# Antibody recognition of the CH domain of Rac guanine nucleotide exchange factor B

The target is the calponin-homology (CH) domain of Rac guanine nucleotide exchange factor B from Dictyostelium discoideum.

Target sequence: SSLEQTARKWVCDVLEIQLEDDKTFYELFKNGVLLCRLINKLRGGTIKRINESTISFKQLENIENYLKACKTLGLQSVNLFNSIDLHENKDISLVITNIVVLGKHAS

Starting antibody Fv, with VH and VL each numbered sequentially: VH: EVQLVQSGAEVKKPGSSVKVSCKASGYTFTFYFMHWVRQAPGQGLEWIGEIYAKSGETKYNQKFKDRATLTVDKSTSTAYMELSSLRSEDTAVYYCARVGQGPEDSGFDVWGQGTLVTVSS VL: DIQMTQSPSSVSASVGDRVTITCKASQSIGDDLAWYQQKPGKSPKLLIYKASILASGVPSRFSDSGSGTDFTLTISSLQPEDFATYFCQQEKDNPITFGGGTKVEIK

The two are predicted to dock like this:
């Protein structure tokens, strides 16, 4: 979608990376690592530890830390998602919307 | 206080199934993963799988994937582990163990008392 | 699967002795390591997580050193209550795996 393309472009620009076009948004963001890196680029040192583990509870910890940071940065609860929306692929559109809103908030 | 209380010992015949319960108290059940680990007599620890109490999402050790089923009942704060097609080598103490969620939480910080399952003909 | 190799399998020691137990992972696990103590007929008890952090209520005589593949649990001055079996555990990749255990016995 165009909203997904907007989110991908912003992530690539902020993190100075390329995202694989053949990977789904879910596959790229499931582990929460890129999300935590976004927060730390916007406000350095906010997330003290980013888990590089494939273990579910460590990946969920990344996502929860991201959501907590979004709240601290001033995003309203309507623009946050539940961690299972991402980690369990329950509603990726909410995650995409959150990232776009974070980008607008940071600009 | 945080407690995990498991169901009592079971004696089972080969080919049957067993379902072990693990009732949690003293914390918000849905915030945590529950893991299941077994220990055969005189042996080490073997991970069976995990379940996220919030969503019911599971992952299994491949060794048990076809025989183990993990479930939760959020209304009673109880986790269950069912193991089917039992064999004598499944004789072990079965533990539930909690893993926390938080920036510095890891490891199995609370364990149930264990449930002995004996499989004999 | 990541294999966790503990050594020695047992050690005989006296109260006051310094005891070291090693744990080697078959591939790098960073600091995703935990240590447990288990007494006969009892459930394991968490001692150390993230390869360095003492669990609540664990005495300071317990410590860990190492990262990546090689880890050492040290009991600086063995007490009567420390005679037990000790296990390491990795939390880097599924399946979660444990070392074979080290039994610390009275000399």
């Amino acid at each position: 979608s165009s909203l997904e393309q907007t989110a991908r472009k912003w992530v690539c620009d902020v993190l100075e990376i390329q995202l694989e076009d053949d990977k789904t948004f879910y596959e790229l963001f499931k582990n929460g690592v890129l999300l935590c890196r976004l927060i730390n680029k916007l406000r350095g040192g906010t997330i003290k530890r980013i888990n590089e583990s494939t273990i579910s509870f460590k990946q969920l910890e990344n996502i929860e830390n991201y959501l907590k940071a979004c709240k601290t940065l001033g995003l309203q609860s309507v623009n946050l998602f539940n961690s299972i929306d991402l980690h369990e692929n329950k509603d990726i559109s909410l995650v995409i919307t959150n990232i776009v809103v974070l980008g607008k908030h940071a600009s | 206080e945080v407690q995990l209380v498991q169901s009592g010992a079971e004696v089972k015949k080969p080919g049957s199934s067993v379902k072990v319960s693990c009732k949690a108290s003293g914390y918000t059940f849905t915030f945590y993963f529950m893991h299941w680990v077994r220990q055969a007599p005189g042996q080490g620890l073997e991970w069976i799988g995990e379940i996220y109490a919030k969503s019911g999402e599971t992952k299994y050790n491949q060794k048990f994937k076809d025989r183990a089923t993990l479930t939760v009942d959020k209304s009673t704060s109880t986790a269950y582990m069912e193991l089917s097609s039992l064999r004598s080598e499944d004789t072990a103490v079965y533990y539930c163990a909690r893993v926390g969620q938080g920036p510095e939480d890891s490891g199995f910080d609370v364990w149930g008392q264990g449930t002995l399952v004996t499989v004999s003909s | 699967d990541i294999q966790m190799t503990q050594s020695p399998s047992s050690v005989s020691a006296s109260v006051g002795d310094r005891v070291t137990i090693t744990c080697k992972a078959s591939q790098s696990i960073g600091d995703d390591l935990a240590w447990y103590q288990q007494k006969p007929g009892k459930s394991p008890k968490l001692l150390i997580y993230k390869a360095s952090i003492l669990a609540s209520g664990v005495p300071s005589r317990f410590s860990d050193s190492g990262s990546g593949t090689d880890f050492t649990l040290t009991i600086s001055s063995l007490q009567p209550e420390d005679f037990a079996t000790y296990f390491c555990q990795q939390e880097k990749d599924n399946p979660i795996t444990f070392g074979g255990g080290t039994k610390v016995e009275i000399k």

All structures and binding outcomes described here are computed predictions, not measurements.

## The VH loops at Glu61, Glu88 and Phe57 of the target

The first design carries VH G102V, and predicted binding deteriorates sharply relative to the start. Gly102, in CDR-H3, only grazes the target's Glu61, and with valine the antibody cannot be placed reliably. The loop may need the small size or backbone freedom of glycine, which stays.

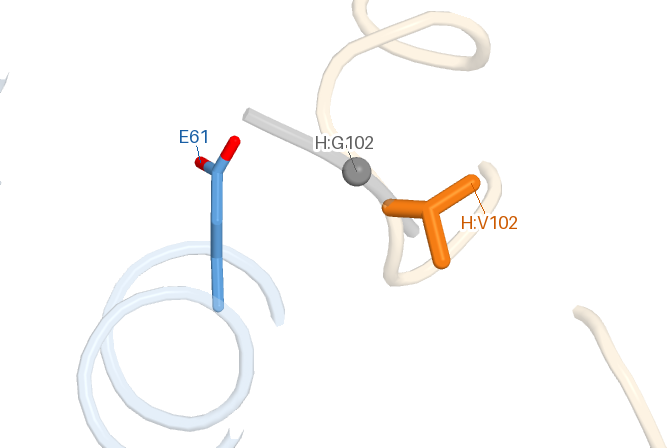
VH G102V beside target Glu61, with the old side chain in gray, the new one in orange and target residues in blue. Throughout, dashed lines are the polar contacts of just the one model drawn; the description keeps to bonds found in a majority of the models.

The swap VH E57D is expected to lower affinity for the target. Glu57, in CDR-H2, rests against the target's Glu88, bringing two negative charges together. Aspartate leaves the binding geometry uncertain, perhaps because it keeps the repulsion while offering less side chain to pack with. The start remains the best design so far.

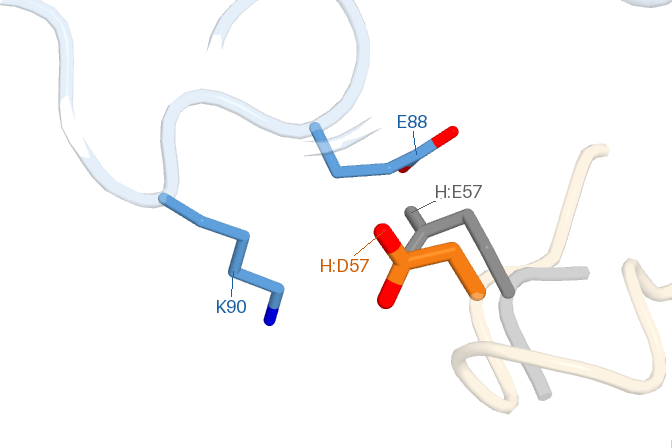
VH E57D with target Glu88 and Lys90.

Carrying VH E57K, the modelled complex appears far more stable than the start. Lysine lies against the target's Glu88 as glutamate did, but the like charges are no longer paired. No salt bridge is seen, so relief of repulsion is the likeliest explanation. This becomes the best design so far.

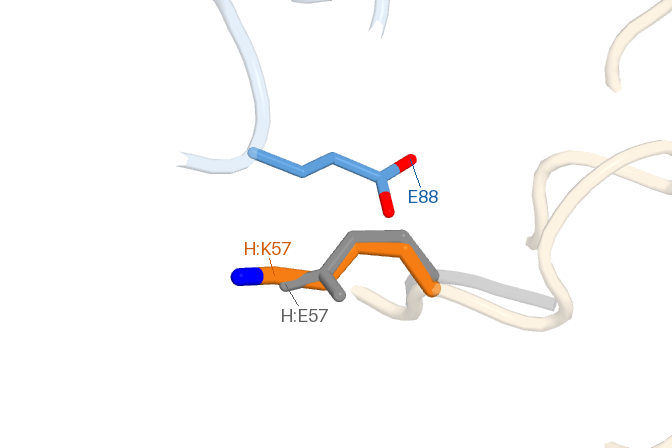
VH E57K next to target Glu88.

Taken on its own, VH V99Y is predicted to disfavor binding strongly. Val99, at the base of CDR-H3, sits against the ring of the target's Phe57, and tyrosine yields no dependable model of the complex. A space that suits compact valine probably cannot take an aromatic ring, and valine is kept.

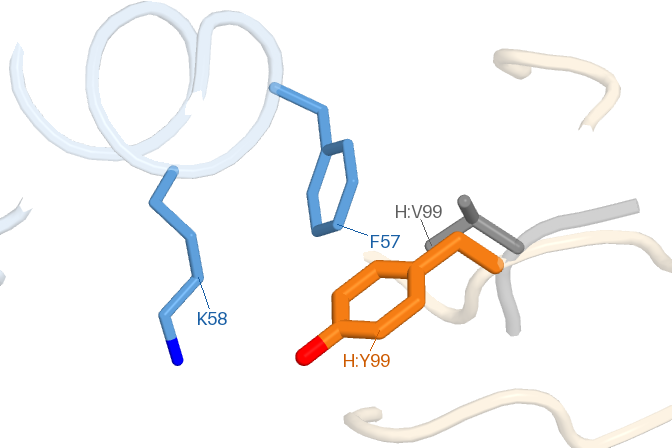
VH V99Y with target Phe57 and Lys58.

## CDR-L3 and the VH aromatics

The next design combines VH F31S, VH D105G and VL K92Q, and predicted binding improves on the best design so far. VH residue 31, in CDR-H1, has no lasting target contact in either form, and VH residue 105, in CDR-H3, still only brushes the target's Phe57 and Glu61. In CDR-L3, Gln92 repeats lysine's hydrogen bonds: one to the backbone of target Glu52, and two from its own backbone to target Ser53 and the backbone of Thr54.

Elsewhere, VL Asp32 gains packing against the target's Lys58. These contacts do little to explain the gain, and no single swap can be credited. All three are carried forward.

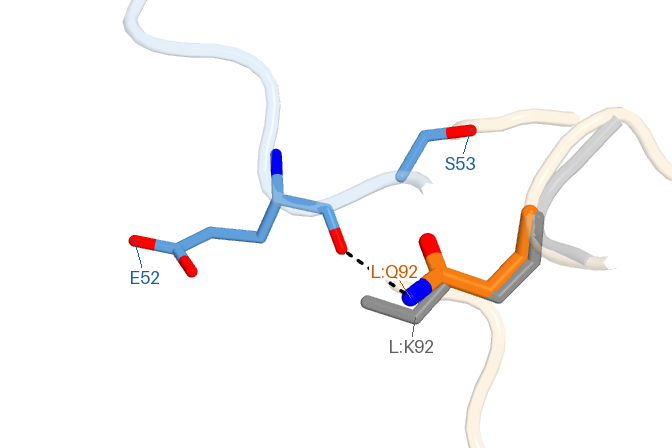
VL K92Q alongside target Glu52 and Ser53.

VH Y52H is expected to lower affinity greatly. Tyr52, in CDR-H2, covers the target's Leu60 and Ile84, whereas histidine makes only glancing contact with these and with Glu88. The smaller, more polar ring seems a poor partner for two aliphatic side chains, and the swap is dropped.

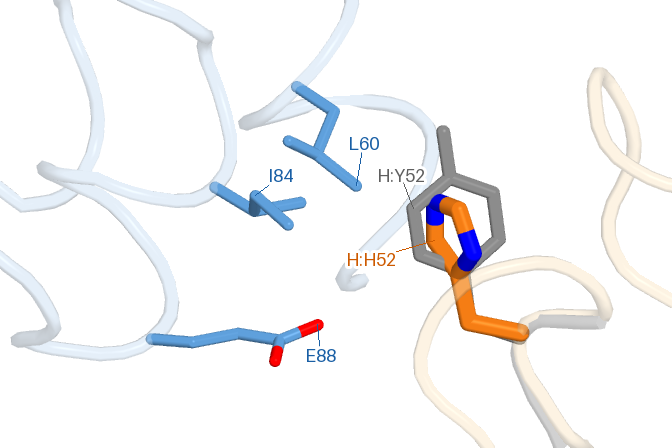
VH Y52H with target Leu60, Ile84 and Glu88.

With VL Q92N, the modelled complex appears about as stable as the best design so far. The shorter asparagine loses the hydrogen bond to the backbone of target Glu52, and VH Ser106 loses one to target Lys58. The main-chain bonds to target Ser53 and Thr54 survive, which suggests that the side-chain bond at this position is dispensable. Gln92 is retained.

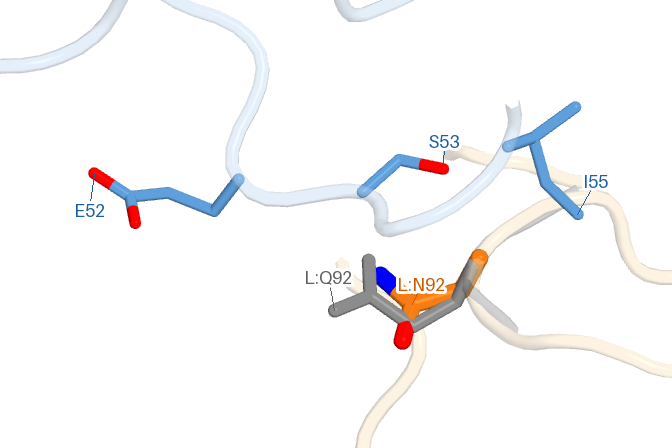
VL Q92N near target Glu52, Ser53 and Ile55.

Taken together, VH F33S, G102S and S106W are predicted to disfavor binding strongly. Beforehand, Phe33 in CDR-H1 lies across the target's Ser56, Phe57 and Leu60, while in CDR-H3 Gly102 skims target Glu61 and Ser106 hydrogen-bonds to target Lys58. Afterwards, no trustworthy arrangement emerges. Removing a central ring and crowding CDR-H3 could each do harm, but their effects cannot be separated, and none of the swaps is kept.

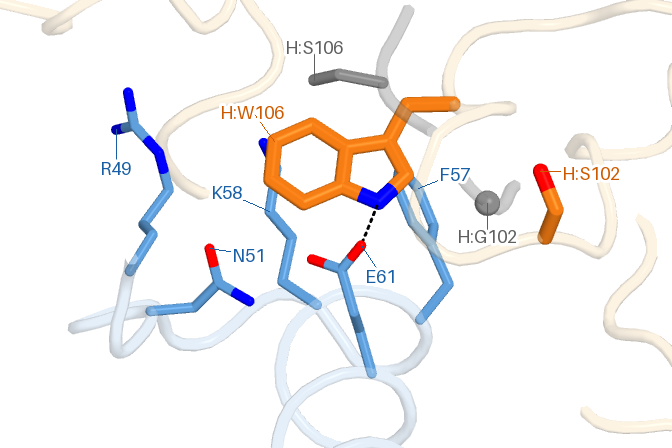
VH S106W and G102S with target Arg49, Asn51, Phe57, Lys58 and Glu61.

## CDR-L1 and the target's basic residues

In the design with VL D32R, predicted binding deteriorates steeply. Asp32, in CDR-L1, forms salt bridges with the target's Arg49 and Lys58 and also packs against that lysine. With arginine, the antibody has no well-defined position on the target. The reversal presumably turns two attractions into repulsions while adding bulk, so aspartate stays.

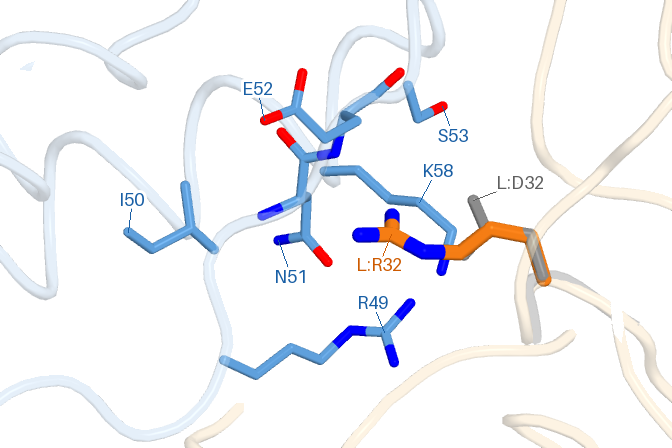
VL D32R, laid onto the earlier design's pose, with target residues including Arg49, Glu52 and Lys58.

## Around CDR-H2 and the base of CDR-H3

VH S55R is expected to weaken affinity considerably. Ser55, in CDR-H2, hydrogen-bonds to the target's Glu88, and the arginine design cannot be placed with confidence. A positive charge might seem to suit a neighboring glutamate, but this long side chain probably does not fit where the short hydroxyl does. The swap is set aside.

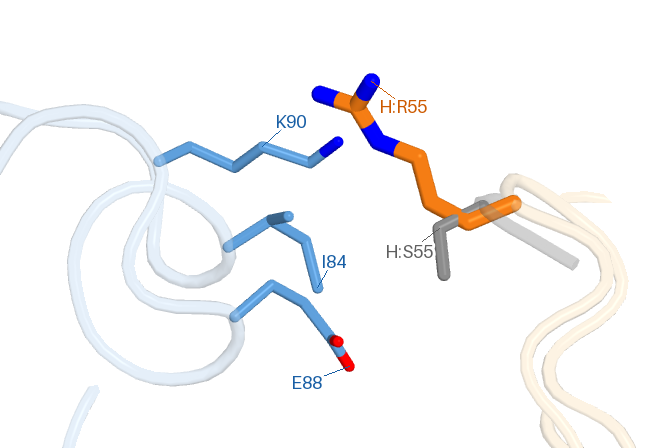
VH S55R with target Ile84, Glu88 and Lys90.

Carrying VH V99W, VH G107F and VL Q92Y, the complex is predicted to be far less stable than the best design so far. The swaps put large rings in place of Val99, which packs against target Phe57, Gly107, which just reaches it, and Gln92, which bonds to the target loop from Glu52 to Thr54. The new contacts cannot be read reliably. Crowding around Phe57 would agree with the V99Y result, although no swap is isolated here. None is carried forward.

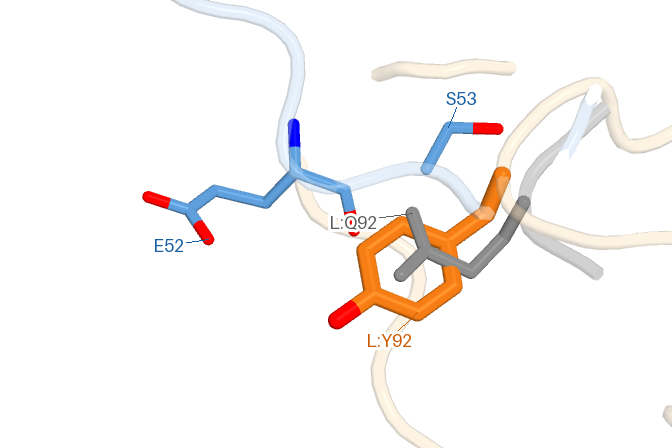
VL Q92Y, laid onto the earlier design's pose, with target Glu52 and Ser53.

By itself, VH S55Y is predicted to disfavor binding strongly. Tyrosine trades serine's hydrogen bond for packing against the target's Ile84, Glu88 and Lys90, and VH Lys57 gains a salt bridge to Glu88. However, VH Tyr52 leaves target Leu60, and VH Lys59 and Ser106 lose their hydrogen bonds to target Ser56 and Lys58, respectively. The ring seems to make local contacts at the cost of the wider fit, and serine stays.

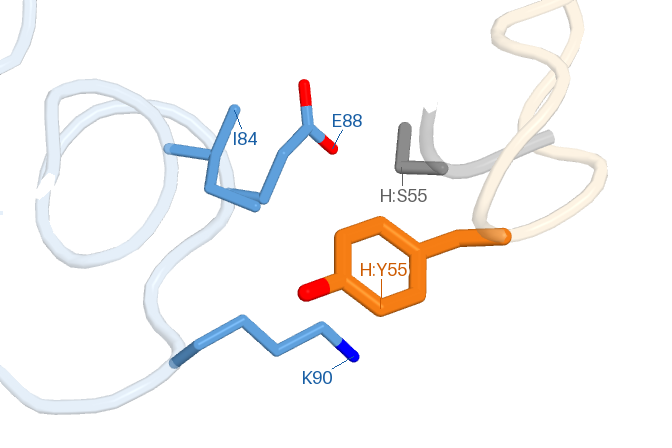
VH S55Y beside target Ile84, Glu88 and Lys90.

With VH Y52F, predicted binding deteriorates relative to the best design so far. Phenylalanine still covers the target's Leu60 and Ile84, which may be why it costs less than histidine. The only contact lost is the packing of VL Asp32 against target Lys58, so the role of the hydroxyl is unexplained. Tyrosine is kept.

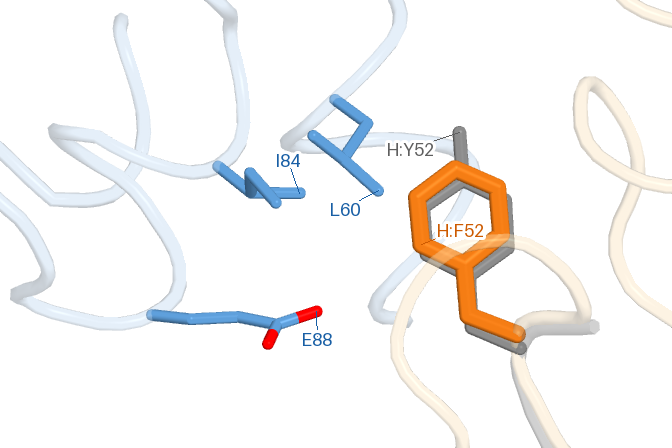
VH Y52F with target Leu60, Ile84 and Glu88.

VH S55N is expected to lower affinity markedly. Asparagine loses serine's hydrogen bond and hardly meets the target's Glu88. VH Lys57 gains a salt bridge to that glutamate and VH His35 packs against target Phe57, but VH Tyr52 leaves target Ile84 and VL Asn94 loses a backbone hydrogen bond to target Thr54. Arginine, tyrosine and asparagine are all larger than serine, which suggests that the position needs a small hydrogen-bond donor. Ser55 remains.

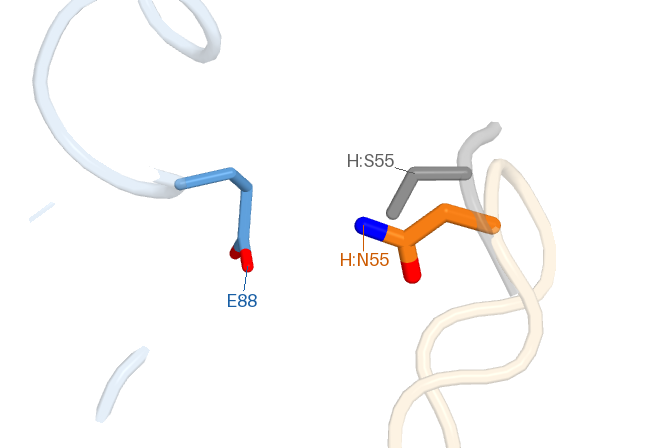
VH S55N next to target Glu88.

## CDR-H1 and CDR-H3 along the target's Phe57 helix

Carrying VH F33W, H35W and K59T, the modelled complex appears much less stable than the best design so far. Each new residue repeats its predecessor's target contacts: in CDR-H1, Trp33 covers Ser56, Phe57 and Leu60 and Trp35 grazes Phe57, while Thr59 in CDR-H2 hydrogen-bonds to Ser56.

The differences lie elsewhere. VH Ser106 gains packing against target Phe57, and VL Gln92 gains a backbone hydrogen bond to target Thr54. Lost are the bond from VH Glu50 to target Ser56, the packing of VL Asp32 against target Lys58 and the backbone bond from VL Asn94 to Thr54. The larger rings may shift how the antibody sits, but the cost belongs to the group, and all three swaps are dropped.

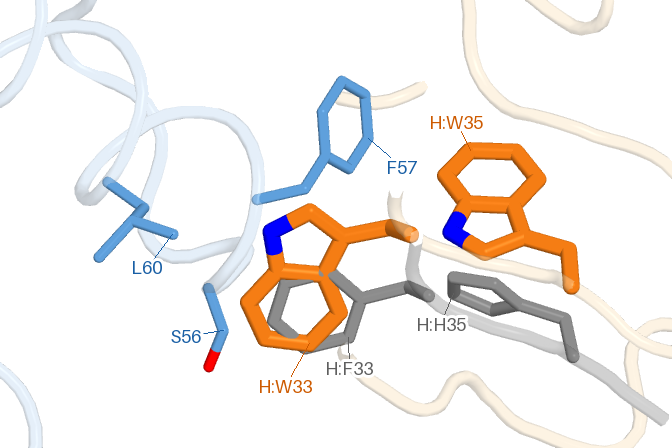
VH F33W and H35W with target Ser56, Phe57 and Leu60.

Taken on its own, VH Q101I is predicted to favor binding. Gln101, in CDR-H3, has no persistent target contact, whereas isoleucine settles against the target's Leu60 and Glu61. VH His35 also gains packing against target Phe57, and VL Asn94 against target Ile55. The branched nonpolar side chain probably extends the hydrophobic contact along the helix, and the swap is kept.

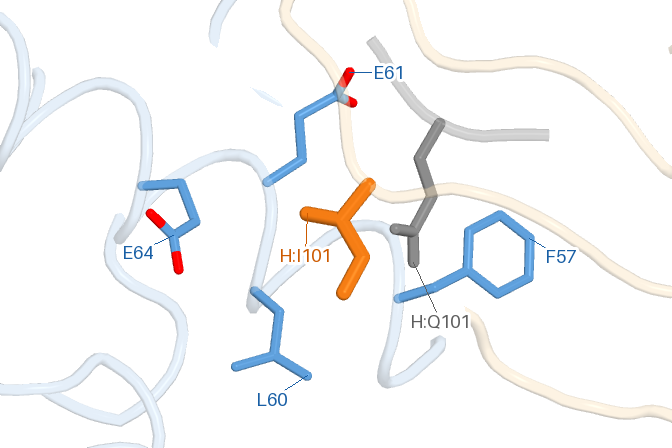
VH Q101I with target Phe57, Leu60, Glu61 and Glu64.

## The interface as a whole

The best design overall carries VH F31S, E57K, Q101I and D105G together with VL K92Q. It is predicted to bind far better than the start, and its interface is modelled with confidence.

Final sequence: VH: EVQLVQSGAEVKKPGSSVKVSCKASGYTFTSYFMHWVRQAPGQGLEWIGEIYAKSGKTKYNQKFKDRATLTVDKSTSTAYMELSSLRSEDTAVYYCARVGIGPEGSGFDVWGQGTLVTVSS VL: DIQMTQSPSSVSASVGDRVTITCKASQSIGDDLAWYQQKPGKSPKLLIYKASILASGVPSRFSDSGSGTDFTLTISSLQPEDFATYFCQQEQDNPITFGGGTKVEIK

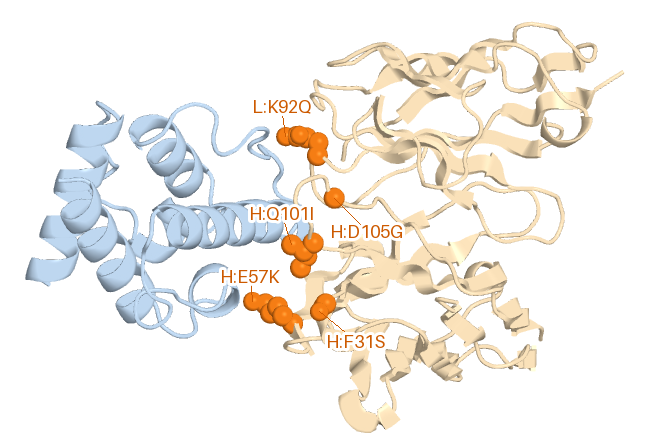
The whole final complex, with the target in pale blue, the binder in pale orange and side chains that differ from the start as orange spheres.

The predictions favor closely fitted nonpolar cover for the target's Phe57, Leu60 and Ile84: aromatic rings at VH Phe33 and Tyr52 and branched aliphatic groups at VH Val99 and Ile101, with VH His35 and Phe108 also meeting Phe57. Beside the target's Glu88, they favor a small hydroxyl at VH 55 and lysine over an acid at VH 57.

In VL, the favored design meets the target's basic residues with acids, pairing Asp31 with target Arg49, and Asp32 and Glu91 with target Lys58. CDR-L3 holds the target loop from Glu52 to Ile55 largely through hydrogen bonds involving backbone atoms, and either glutamine or asparagine serves at VL 92.

The predictions argue against a positive charge at VL 32, large rings at VH 99, larger side chains at VH 55, valine at VH 102, and histidine or phenylalanine at VH 52. They favor adding nonpolar contact where a side chain is idle, provided the existing packing and hydrogen bonds are largely preserved.